User: The target is a lipocalin-like protein from Flavobacteriaceae, possibly a single domain of it: MKKFILFFAISLTILSCNSDDDAISNETTVVGSWKLIEVYLDPGDGSGDFEPVTSEKIVEFRANGSVLSNGSICQPSPAIGESTSGTYSTEELIIVSEDCVDTELDIQYRLDGNNLILNYPCIEACSEKYVRL
The starting binder is an antibody Fv: VH: DVQLQESGPSLVKPSQTLSLTCSVTGDSVTSGFWSWIRKFPGNRLEYMGYVNLKGSAYYNPSLKSRISITRDTSKNQYYLDLNSVTTEDTATYYCANLRKGYWGQGTLVTVSA VL: DIVLTQSPATLSVTPGNSVSLSCRASQSVNIRLHWYQQKSHESPRLLIKAASVRESGIPSRFSGSGSGTDFTLSINSVETEDFGMYFCQQKYNLPITFGGGTKLEIK

The two are predicted to dock like this:
């Protein structure tokens, strides 16, 4: 009695490795700080386009799964001052925040070359484009 | 452990208001989005709407003039009122929190003269 | 509303065999497509989220694929506990909509 119990203890160390795997997978993708450079708006002519904005809005994706901003992560806006926060999923490519009360639908994010795109659940298409800091 | 339980009448007459209660235990109705979904005979599911964490509601446009979803935070309950029902409103009604993955057991409501 | 069309309506399968269930959206829903299972006398149970991500506790024999308008739920080596109804759901636009379902029954 019994070296088989030692093999069960080795199984418990495998649970630690799962946490490390998640951390490793995040470091080469969205993790980091991002500064707003463009907003996608429909200018009323039937087609939308990304338009440059001057803003100090930053969205930070942390390795622990949290997202923070000095502005809104609930709607496209260059305004800062009221901080918002939430969590993100690298599997579903979404941001979830209890600060976002207007819809049950989640914010979708994607990486597009060197840019981060946030797609908001708007009736018309509405998005933000960011660059990595 | 979170549980959602529907309660209300199993039979409602045409033109009356269908009123259901969802009792929530193990979580707060002030946290997240709390929905009503119904399943018609023939297995068609319809999302009816929600009440959000501030007590504001969204309604499926197909039901907008007839539906009200409200809550009572002191009882930790939220409610469905569906006005002017017809036999086409016969369905199993579920309360749910789709983001958190909670569903009630469902309650069959028959609309019949 | 975004219409989700599921096919086939019914699948009869011998345990141990594999099946695929189809869901087609009337417009692109990107990856915002989810799969539910509903057994007799039970509430719907989330299986797959975001087209391909298994929910915690779901056996690995379940898998999802697709994006845009065409989606597939695959069950490898069906077990007797798997029979019941399967629904797809989109969370791309409000109102949230569901497919008409596929009944999986043991042969």
């Amino acid at each position: 009695m019994k070296k088989f119990i030692l093999f069960f203890a080795i199984s418990l160390t495998i649970l630690s490795c799962n946490s490390d795997d998640d951390a490793i997978s995040n470091e080469t993708t969205v993790v980091g700080s991002w500064k707003l450079i463009e907003v996608y708006l429909d200018p009323g002519d039937g087609s939308g386009d990304f338009e440059p904005v001057t803003s100090e809005k930053i969205v930070e994706f942390r390795a622990n799964g949290s997202v923070l901003s000095n502005g809104s992560i609930c709607q496209p806006s260059p305004a800062i001052g009221e901080s918002t926060s939430g969590t993100y999923s690298t599997e579903e490519l979404i941001i979830v925040s209890e600060d976002c009360v207007d819809t049950e639908l989640d914010i979708q994010y994607r990486l597009d070359g060197n840019n981060l795109i946030l797609n908001y659940p708007c009736i018309e298409a509405c998005s933000e484009k960011y660059v990595r800091l | 452990d979170v549980q959602l339980q529907e309660s209300g009448p199993s039979l409602v007459k045409p033109s009356q208001t269908l009123s259901l209660t969802c009792s929530v235990t193990g979580d707060s109705v002030t946290s997240g989005f709390w929905s009503w979904i119904r399943k018609f005979p023939g297995n068609r599911l319809e999302y009816m709407g929600y009440v959000n964490l501030k007590g504001s509601a969204y309604y499926n446009p197909s039901l907008k003039s007839r539906i009200s979803i409200t809550r009572d935070t002191s009882k930790n309950q939220y409610y469905l009122d569906l006005n002017s029902v017809t036999t086409e409103d016969t369905a199993t009604y579920y309360c749910a929190n789709l983001r958190k993955g909670y569903w009630g057991q469902g309650t069959l409501v028959t609309v019949s003269a | 509303d975004i219409v989700l069309t599921q096919s086939p309506a019914t699948l009869s399968v011998t345990p141990g065999n594999s099946v695929s269930l189809s869901c087609r959206a009337s417009q692109s829903v990107n990856i915002r497509l989810h799969w539910y299972q509903q057994k007799s006398h039970e509430s719907p149970r989330l299986l797959i989220k975001a087209a391909s991500v298994r929910e915690s506790g779901i056996p690995s024999r379940f898998s999802g694929s697709g994006s845009g308008t065409d989606f597939t739920l695959s069950i490898n080596s069906v077990e007797t506990e798997d029979f019941g109804m399967y629904f797809c759901q989109q969370k791309y636009n409000l109102p949230i909509t569901f497919g008409g379902g596929t009944k999986l029954e043991i042969k």
Where do they meet?

Expert: The site is an acidic stretch of loop and strand between target Glu91 and Gln108. I write antibody residues with H: or L: for the heavy or light chain, numbered sequentially along each, and target residues without a prefix. The heavy chain mainly covers Val101 to Glu104, while the light chain meets Glu91 to Leu93, Leu105 and Gln108. Both reach Asp106. Every structure here, and every gain, loss or lack of change, is estimated by computation rather than measured. Each mutant is built on and compared with the incumbent, the best design so far.

User: In CDR-H2, H:Asn52 hydrogen-bonds to the backbone of Val101. What does H:Asn52Trp do?

Expert: It is predicted to be severely damaging, and no reliable binding pose emerges. Tryptophan probably cannot reproduce that hydrogen bond or fit so close to the target's main chain.

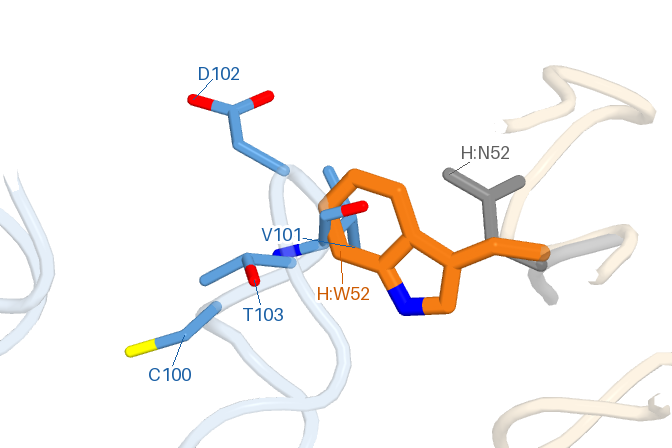
H:Asn52Trp is laid onto the earlier pose beside Cys100 to Thr103, with the old side chain gray, the new one orange and target residues blue. The close-ups each come from a single predicted structure, whose polar contacts are dashed; only those that persist from model to model count as bonds in the text.

User: L:Arg32 in CDR-L1 forms salt bridges with Glu92 and Asp106. What about L:Arg32Gln?

Expert: The modelled interface improves, and this mutant becomes the incumbent. Glutamine hydrogen-bonds to the Glu92 backbone and rests against Gln108. Nearby, L:Ile31 gains contact with Glu92, L:Lys91 with Leu105, and L:Tyr92 with Gln108. A shorter polar side chain may let the light-chain loops settle closer, outweighing the lost salt bridges.

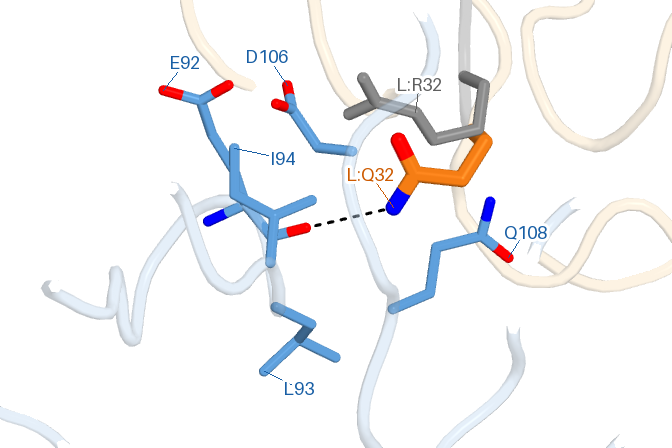
L:Arg32Gln is shown with Glu92, Leu93, Ile94, Asp106 and Gln108.

User: Suppose that glutamine, with its Glu92 backbone bond and Gln108 contact, is replaced through L:Gln32Phe.

Expert: Computed binding goes down sharply. The ring lies against Leu93, Ile94 and Gln108, but the hydrogen bond is gone. This spot seems to suit a flexible polar side chain better than a rigid hydrophobic one.

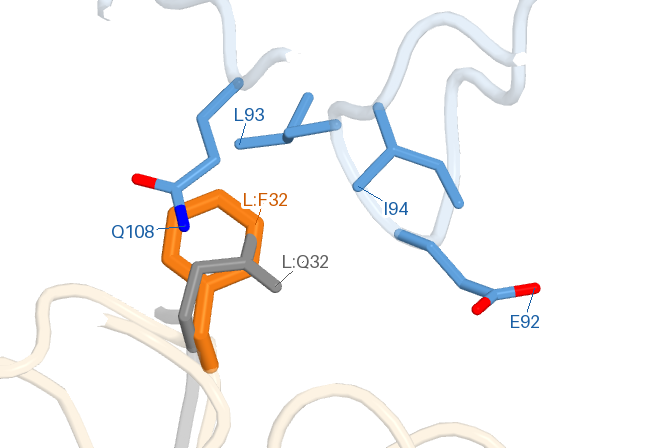
L:Gln32Phe is shown with Glu92, Leu93, Ile94 and Gln108.

User: L:Lys91 in CDR-L3 leans on Leu105. How does L:Lys91Arg fare?

Expert: It is predicted to be tolerated, with no clear gain, so lysine stays. Arginine keeps the Leu105 contact and adds a salt bridge to Glu104 and a hydrogen bond to its backbone. H:Tyr47 presses closer to Glu104, while H:Leu98 loses touch with it. The two long, positive side chains appear to do much the same job.

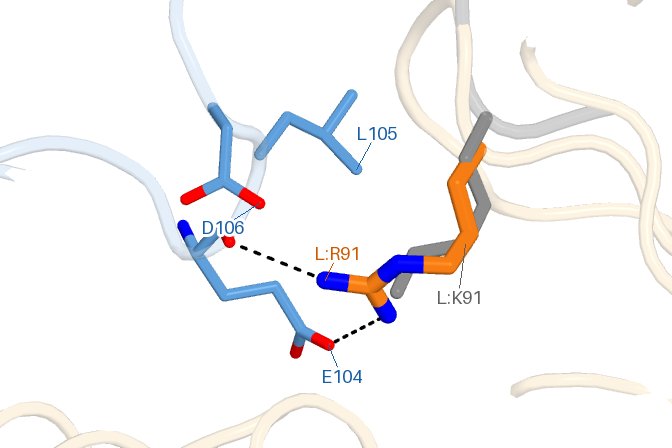
L:Lys91Arg is shown with Glu104, Leu105 and Asp106.

User: And L:Lys91Tyr, at the same Leu105 contact?

Expert: The modelled interface deteriorates greatly, leaving no dependable pose. Tyrosine could in principle pack against leucine, so the likely trouble is its shape or the loss of positive charge near Glu104 and Asp106.

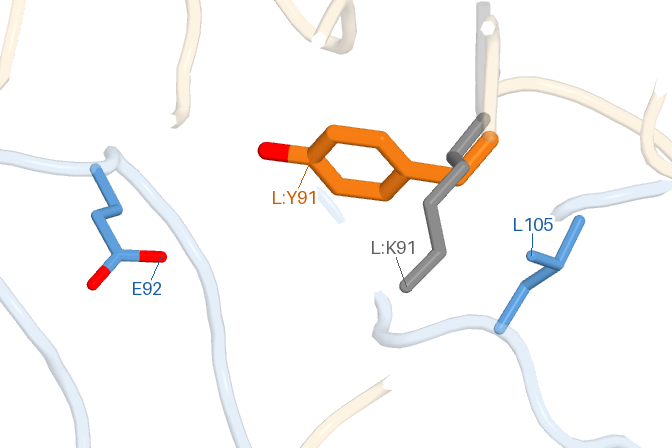
L:Lys91Tyr is shown with Glu92 and Leu105.

User: What if L:Lys91Ser puts a small polar residue beside Leu105?

Expert: Computed binding falls steeply, and the antibody cannot be placed with confidence. Bulk alone therefore seems not to explain the failures here: serine lacks both lysine's reach and its charge.

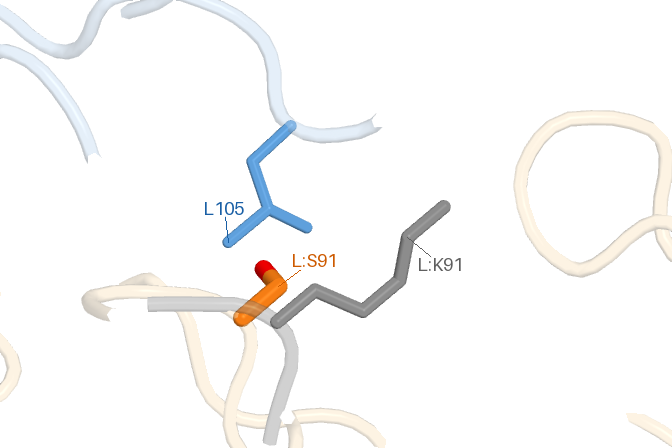
L:Lys91Ser is shown with Leu105.

User: H:Leu53 in CDR-H2 sits against Val101. What comes of H:Leu53Trp?

Expert: The mutation is predicted to be damaging. Tryptophan still touches Val101, and H:Tyr50 gains a hydrogen bond to the Thr103 backbone, so the contacts do not explain the decline.

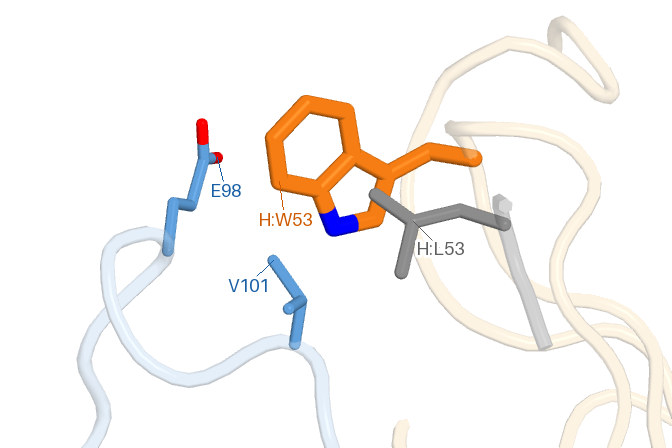
H:Leu53Trp is shown with Glu98 and Val101.

User: H:Arg99 in CDR-H3 lies against Glu104, hydrogen-bonds to its backbone and forms a salt bridge with Asp106. What does H:Arg99Tyr give?

Expert: A large drop in computed binding, without a trustworthy pose. Tyrosine cannot form the salt bridge, and its ring is probably ill placed to replace the backbone bond.

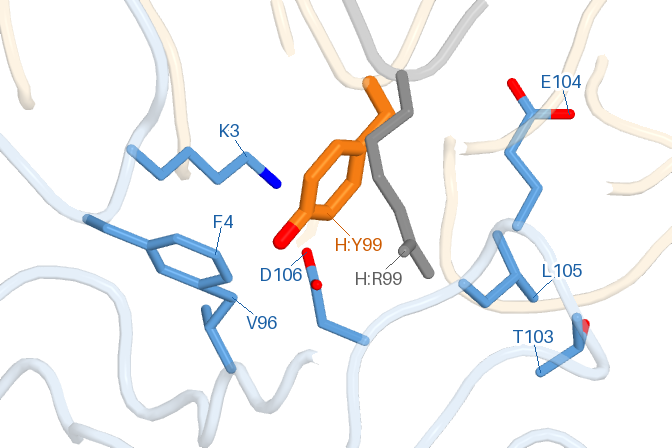
H:Arg99Tyr is shown with Lys3, Phe4, Val96 and Thr103 to Asp106.

User: Back at the lysine touching Leu105, what about L:Lys91Trp?

Expert: This is predicted to be highly damaging, and the binding mode becomes uncertain. As with tyrosine, a broad neutral ring apparently cannot stand in for a slender, charged chain.

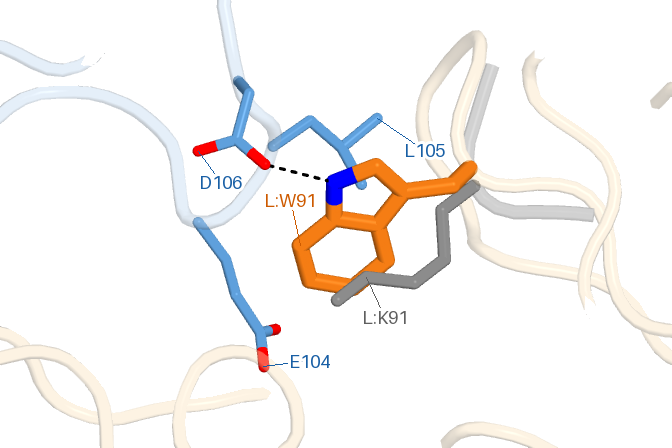
L:Lys91Trp is shown with Glu104, Leu105 and Asp106.

User: L:Lys91Glu reverses the charge at that Leu105 contact. What happens?

Expert: The modelled interface deteriorates badly, and no convincing pose is found. A carboxylate here would plausibly be repelled by Glu104 and Asp106.

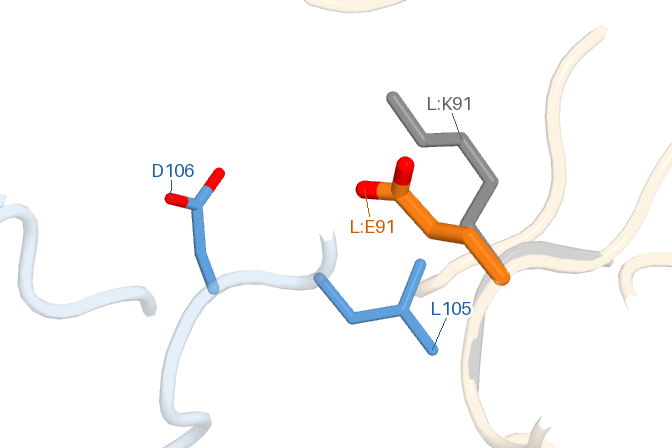
L:Lys91Glu is laid onto the earlier pose beside Leu105 and Asp106.

User: H:Tyr50 in CDR-H2 hydrogen-bonds to the Asp102 backbone and covers Thr103 and Glu104. How does H:Tyr50Asp compare?

Expert: Computed binding is about level, and the incumbent stands. Aspartate only grazes Glu104, which also loses its hydrogen bonds from H:Ser35 and H:Tyr47 and its contact with H:Leu98. However, L:Lys91 now lies against Glu104 and forms a salt bridge with it, which may compensate.

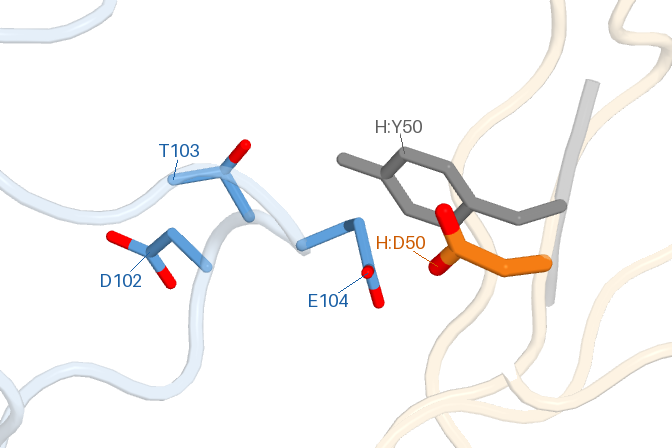
H:Tyr50Asp is shown with Asp102, Thr103 and Glu104.

User: L:Tyr92 in CDR-L3 touches Gln108 and Asn119, hydrogen-bonding to Gln108 through its own backbone and also to Asn119. What about L:Tyr92Asn?

Expert: It is predicted to be advantageous, so the new incumbent carries L:Arg32Gln + L:Tyr92Asn. Asparagine hydrogen-bonds to Gln108 and leaves Asn119 behind. H:Ser31 gains a hydrogen bond to Glu98, H:Leu53 also reaches Glu98, and H:Arg99 meets Val96. Meanwhile, L:Ile31 loses its Glu92 contact, L:Gln32 its bond to the Glu92 backbone, and L:Lys91 its packing against Leu105. The small amide may let the antibody shift toward its heavy-chain contacts while still holding Gln108.

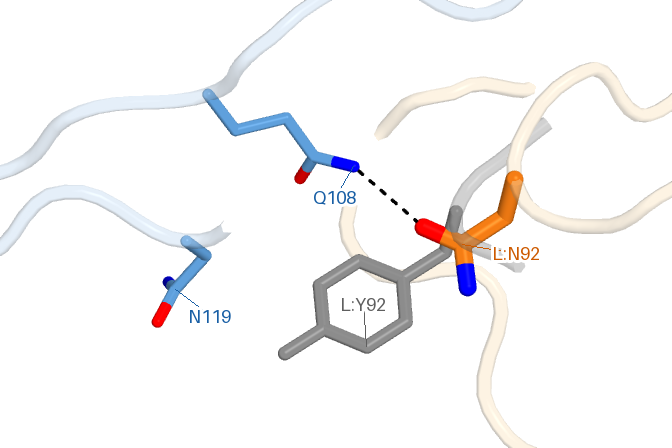
L:Tyr92Asn is shown with Gln108 and Asn119.

User: L:Lys91 now only brushes Leu105 and Asp106. What does L:Lys91Gly do?

Expert: Computed binding goes down drastically, with no credible pose. Lysine's charge may matter near this acidic loop even without close contact, and glycine could also loosen CDR-L3.

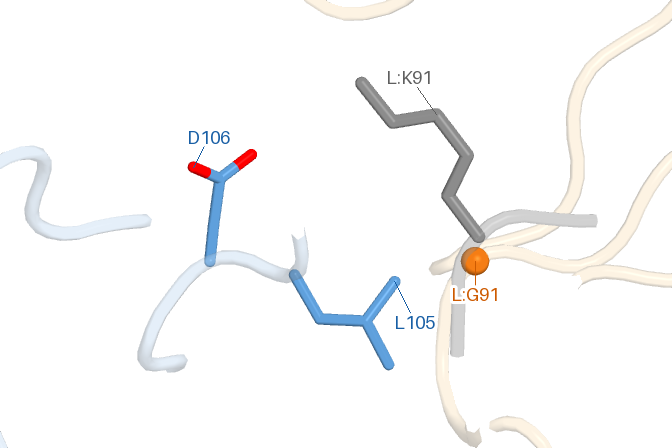
L:Lys91Gly is shown with Leu105 and Asp106.

User: L:Ile96 in CDR-L3 makes only faint contact with Glu104 and Leu105. And L:Ile96Leu?

Expert: That is predicted to be tolerated but no better, so isoleucine remains. Leucine is equally marginal against both residues. L:Lys91 gains contact with Glu104 and a salt bridge to Asp106, while H:Ser35 loses its bond to Glu104. These changes may roughly cancel.

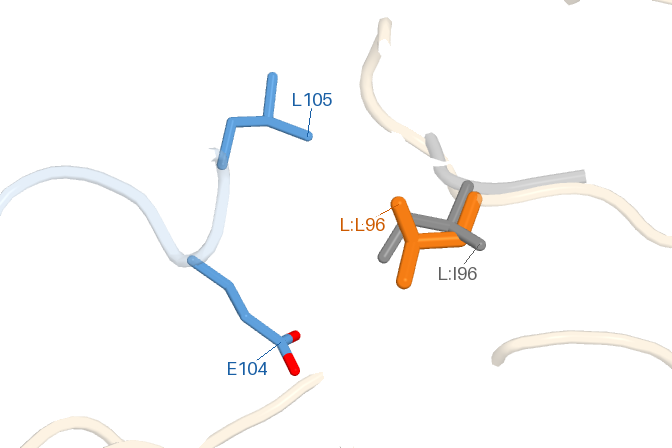
L:Ile96Leu is shown with Glu104 and Leu105.

User: L:Val53 in CDR-L2 rests on Glu91. What is the effect of L:Val53Tyr?

Expert: The modelled interface deteriorates. Tyrosine also rests on Glu91 and finds no new partner, and the contacts offer no clear cause for the loss.

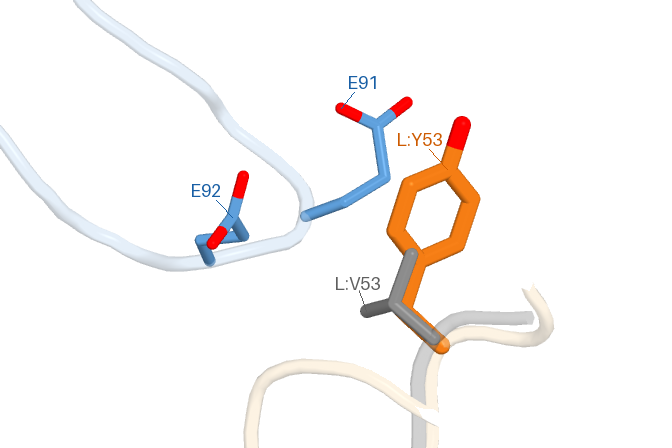
L:Val53Tyr is shown with Glu91 and Glu92.

User: What about L:Ile96Phe, where isoleucine just skims Glu104 and Leu105?

Expert: Computed binding goes down. Phenylalanine packs against both residues, and the bond from H:Ser35 to Glu104 disappears. Leucine loses that bond without a net penalty, so the likelier cause is the ring crowding the space around Glu104.

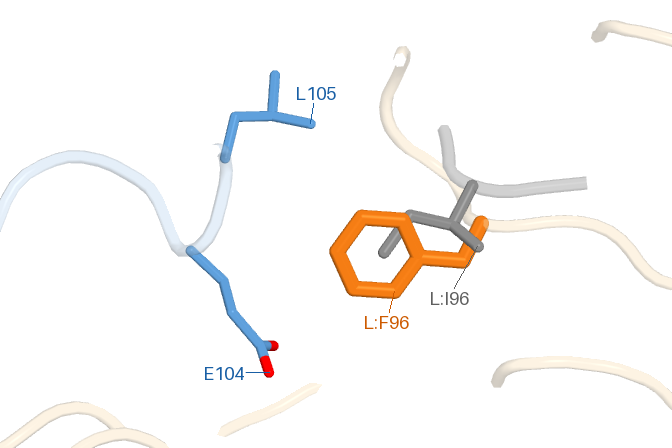
L:Ile96Phe is shown with Glu104 and Leu105.

User: H:Arg99 now touches Val96, bonds to the Glu104 backbone and pairs with Asp106. How does H:Arg99Lys fare?

Expert: It is predicted to be damaging, and arginine stays. Lysine keeps the backbone bond and the salt bridge, but rests on Glu104 instead of Val96. H:Ser31 and H:Leu53 lose Glu98, while L:Ile31 and L:Gln32 regain their Glu92 contacts. Charge seems enough to keep a pose, but arginine's longer, broader tip may support the better one.

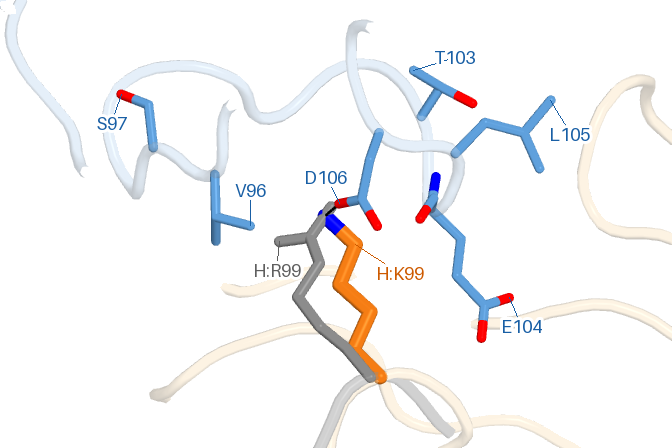
H:Arg99Lys is shown with Val96, Ser97 and Thr103 to Asp106.

User: Which design comes out best overall?

Expert: L:Arg32Gln + L:Tyr92Asn, whose predicted binding is far better than the start's and whose interface is modelled with confidence. Its sequence is: VH: DVQLQESGPSLVKPSQTLSLTCSVTGDSVTSGFWSWIRKFPGNRLEYMGYVNLKGSAYYNPSLKSRISITRDTSKNQYYLDLNSVTTEDTATYYCANLRKGYWGQGTLVTVSA VL: DIVLTQSPATLSVTPGNSVSLSCRASQSVNIQLHWYQQKSHESPRLLIKAASVRESGIPSRFSGSGSGTDFTLSINSVETEDFGMYFCQQKNNLPITFGGGTKLEIK

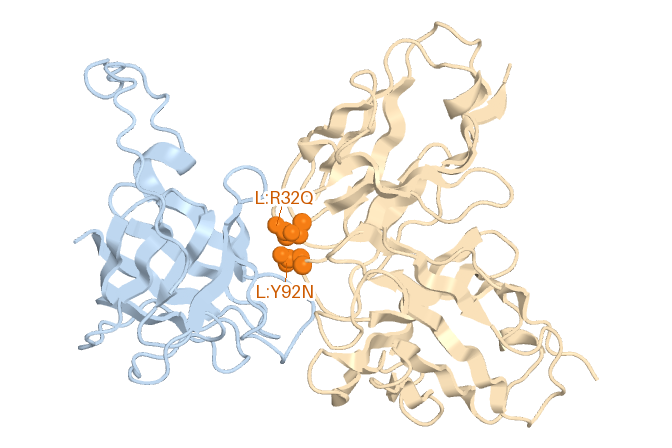
The whole final complex has the target in pale blue, the binder in pale orange and the side chains that differ from the start as orange spheres.

User: So what does this target want from a binder?

Expert: The predictions favor long, positive side chains facing Glu104 to Asp106: arginine at H:99, and lysine or arginine at L:91. They also favor amides beside Gln108, with glutamine at L:32 and asparagine at L:92, and keeping H:Asn52 against the Val101 backbone. Positive charge is not preferred everywhere on this acidic surface, since glutamine outdoes arginine at L:32.

Aliphatic residues do better than aromatic ones at H:53, L:53 and L:96. H:Tyr50 is more replaceable than its contacts suggest. H:Phe33 against Val101, Thr103 and Glu104, L:Lys49 against Glu92, and L:Leu94 against Leu105 also support the modelled interface, though no mutant tests them.

The predictions argue against neutral or acidic residues at L:91 and against new aromatic rings at the positions tried, even where a ring adds contacts.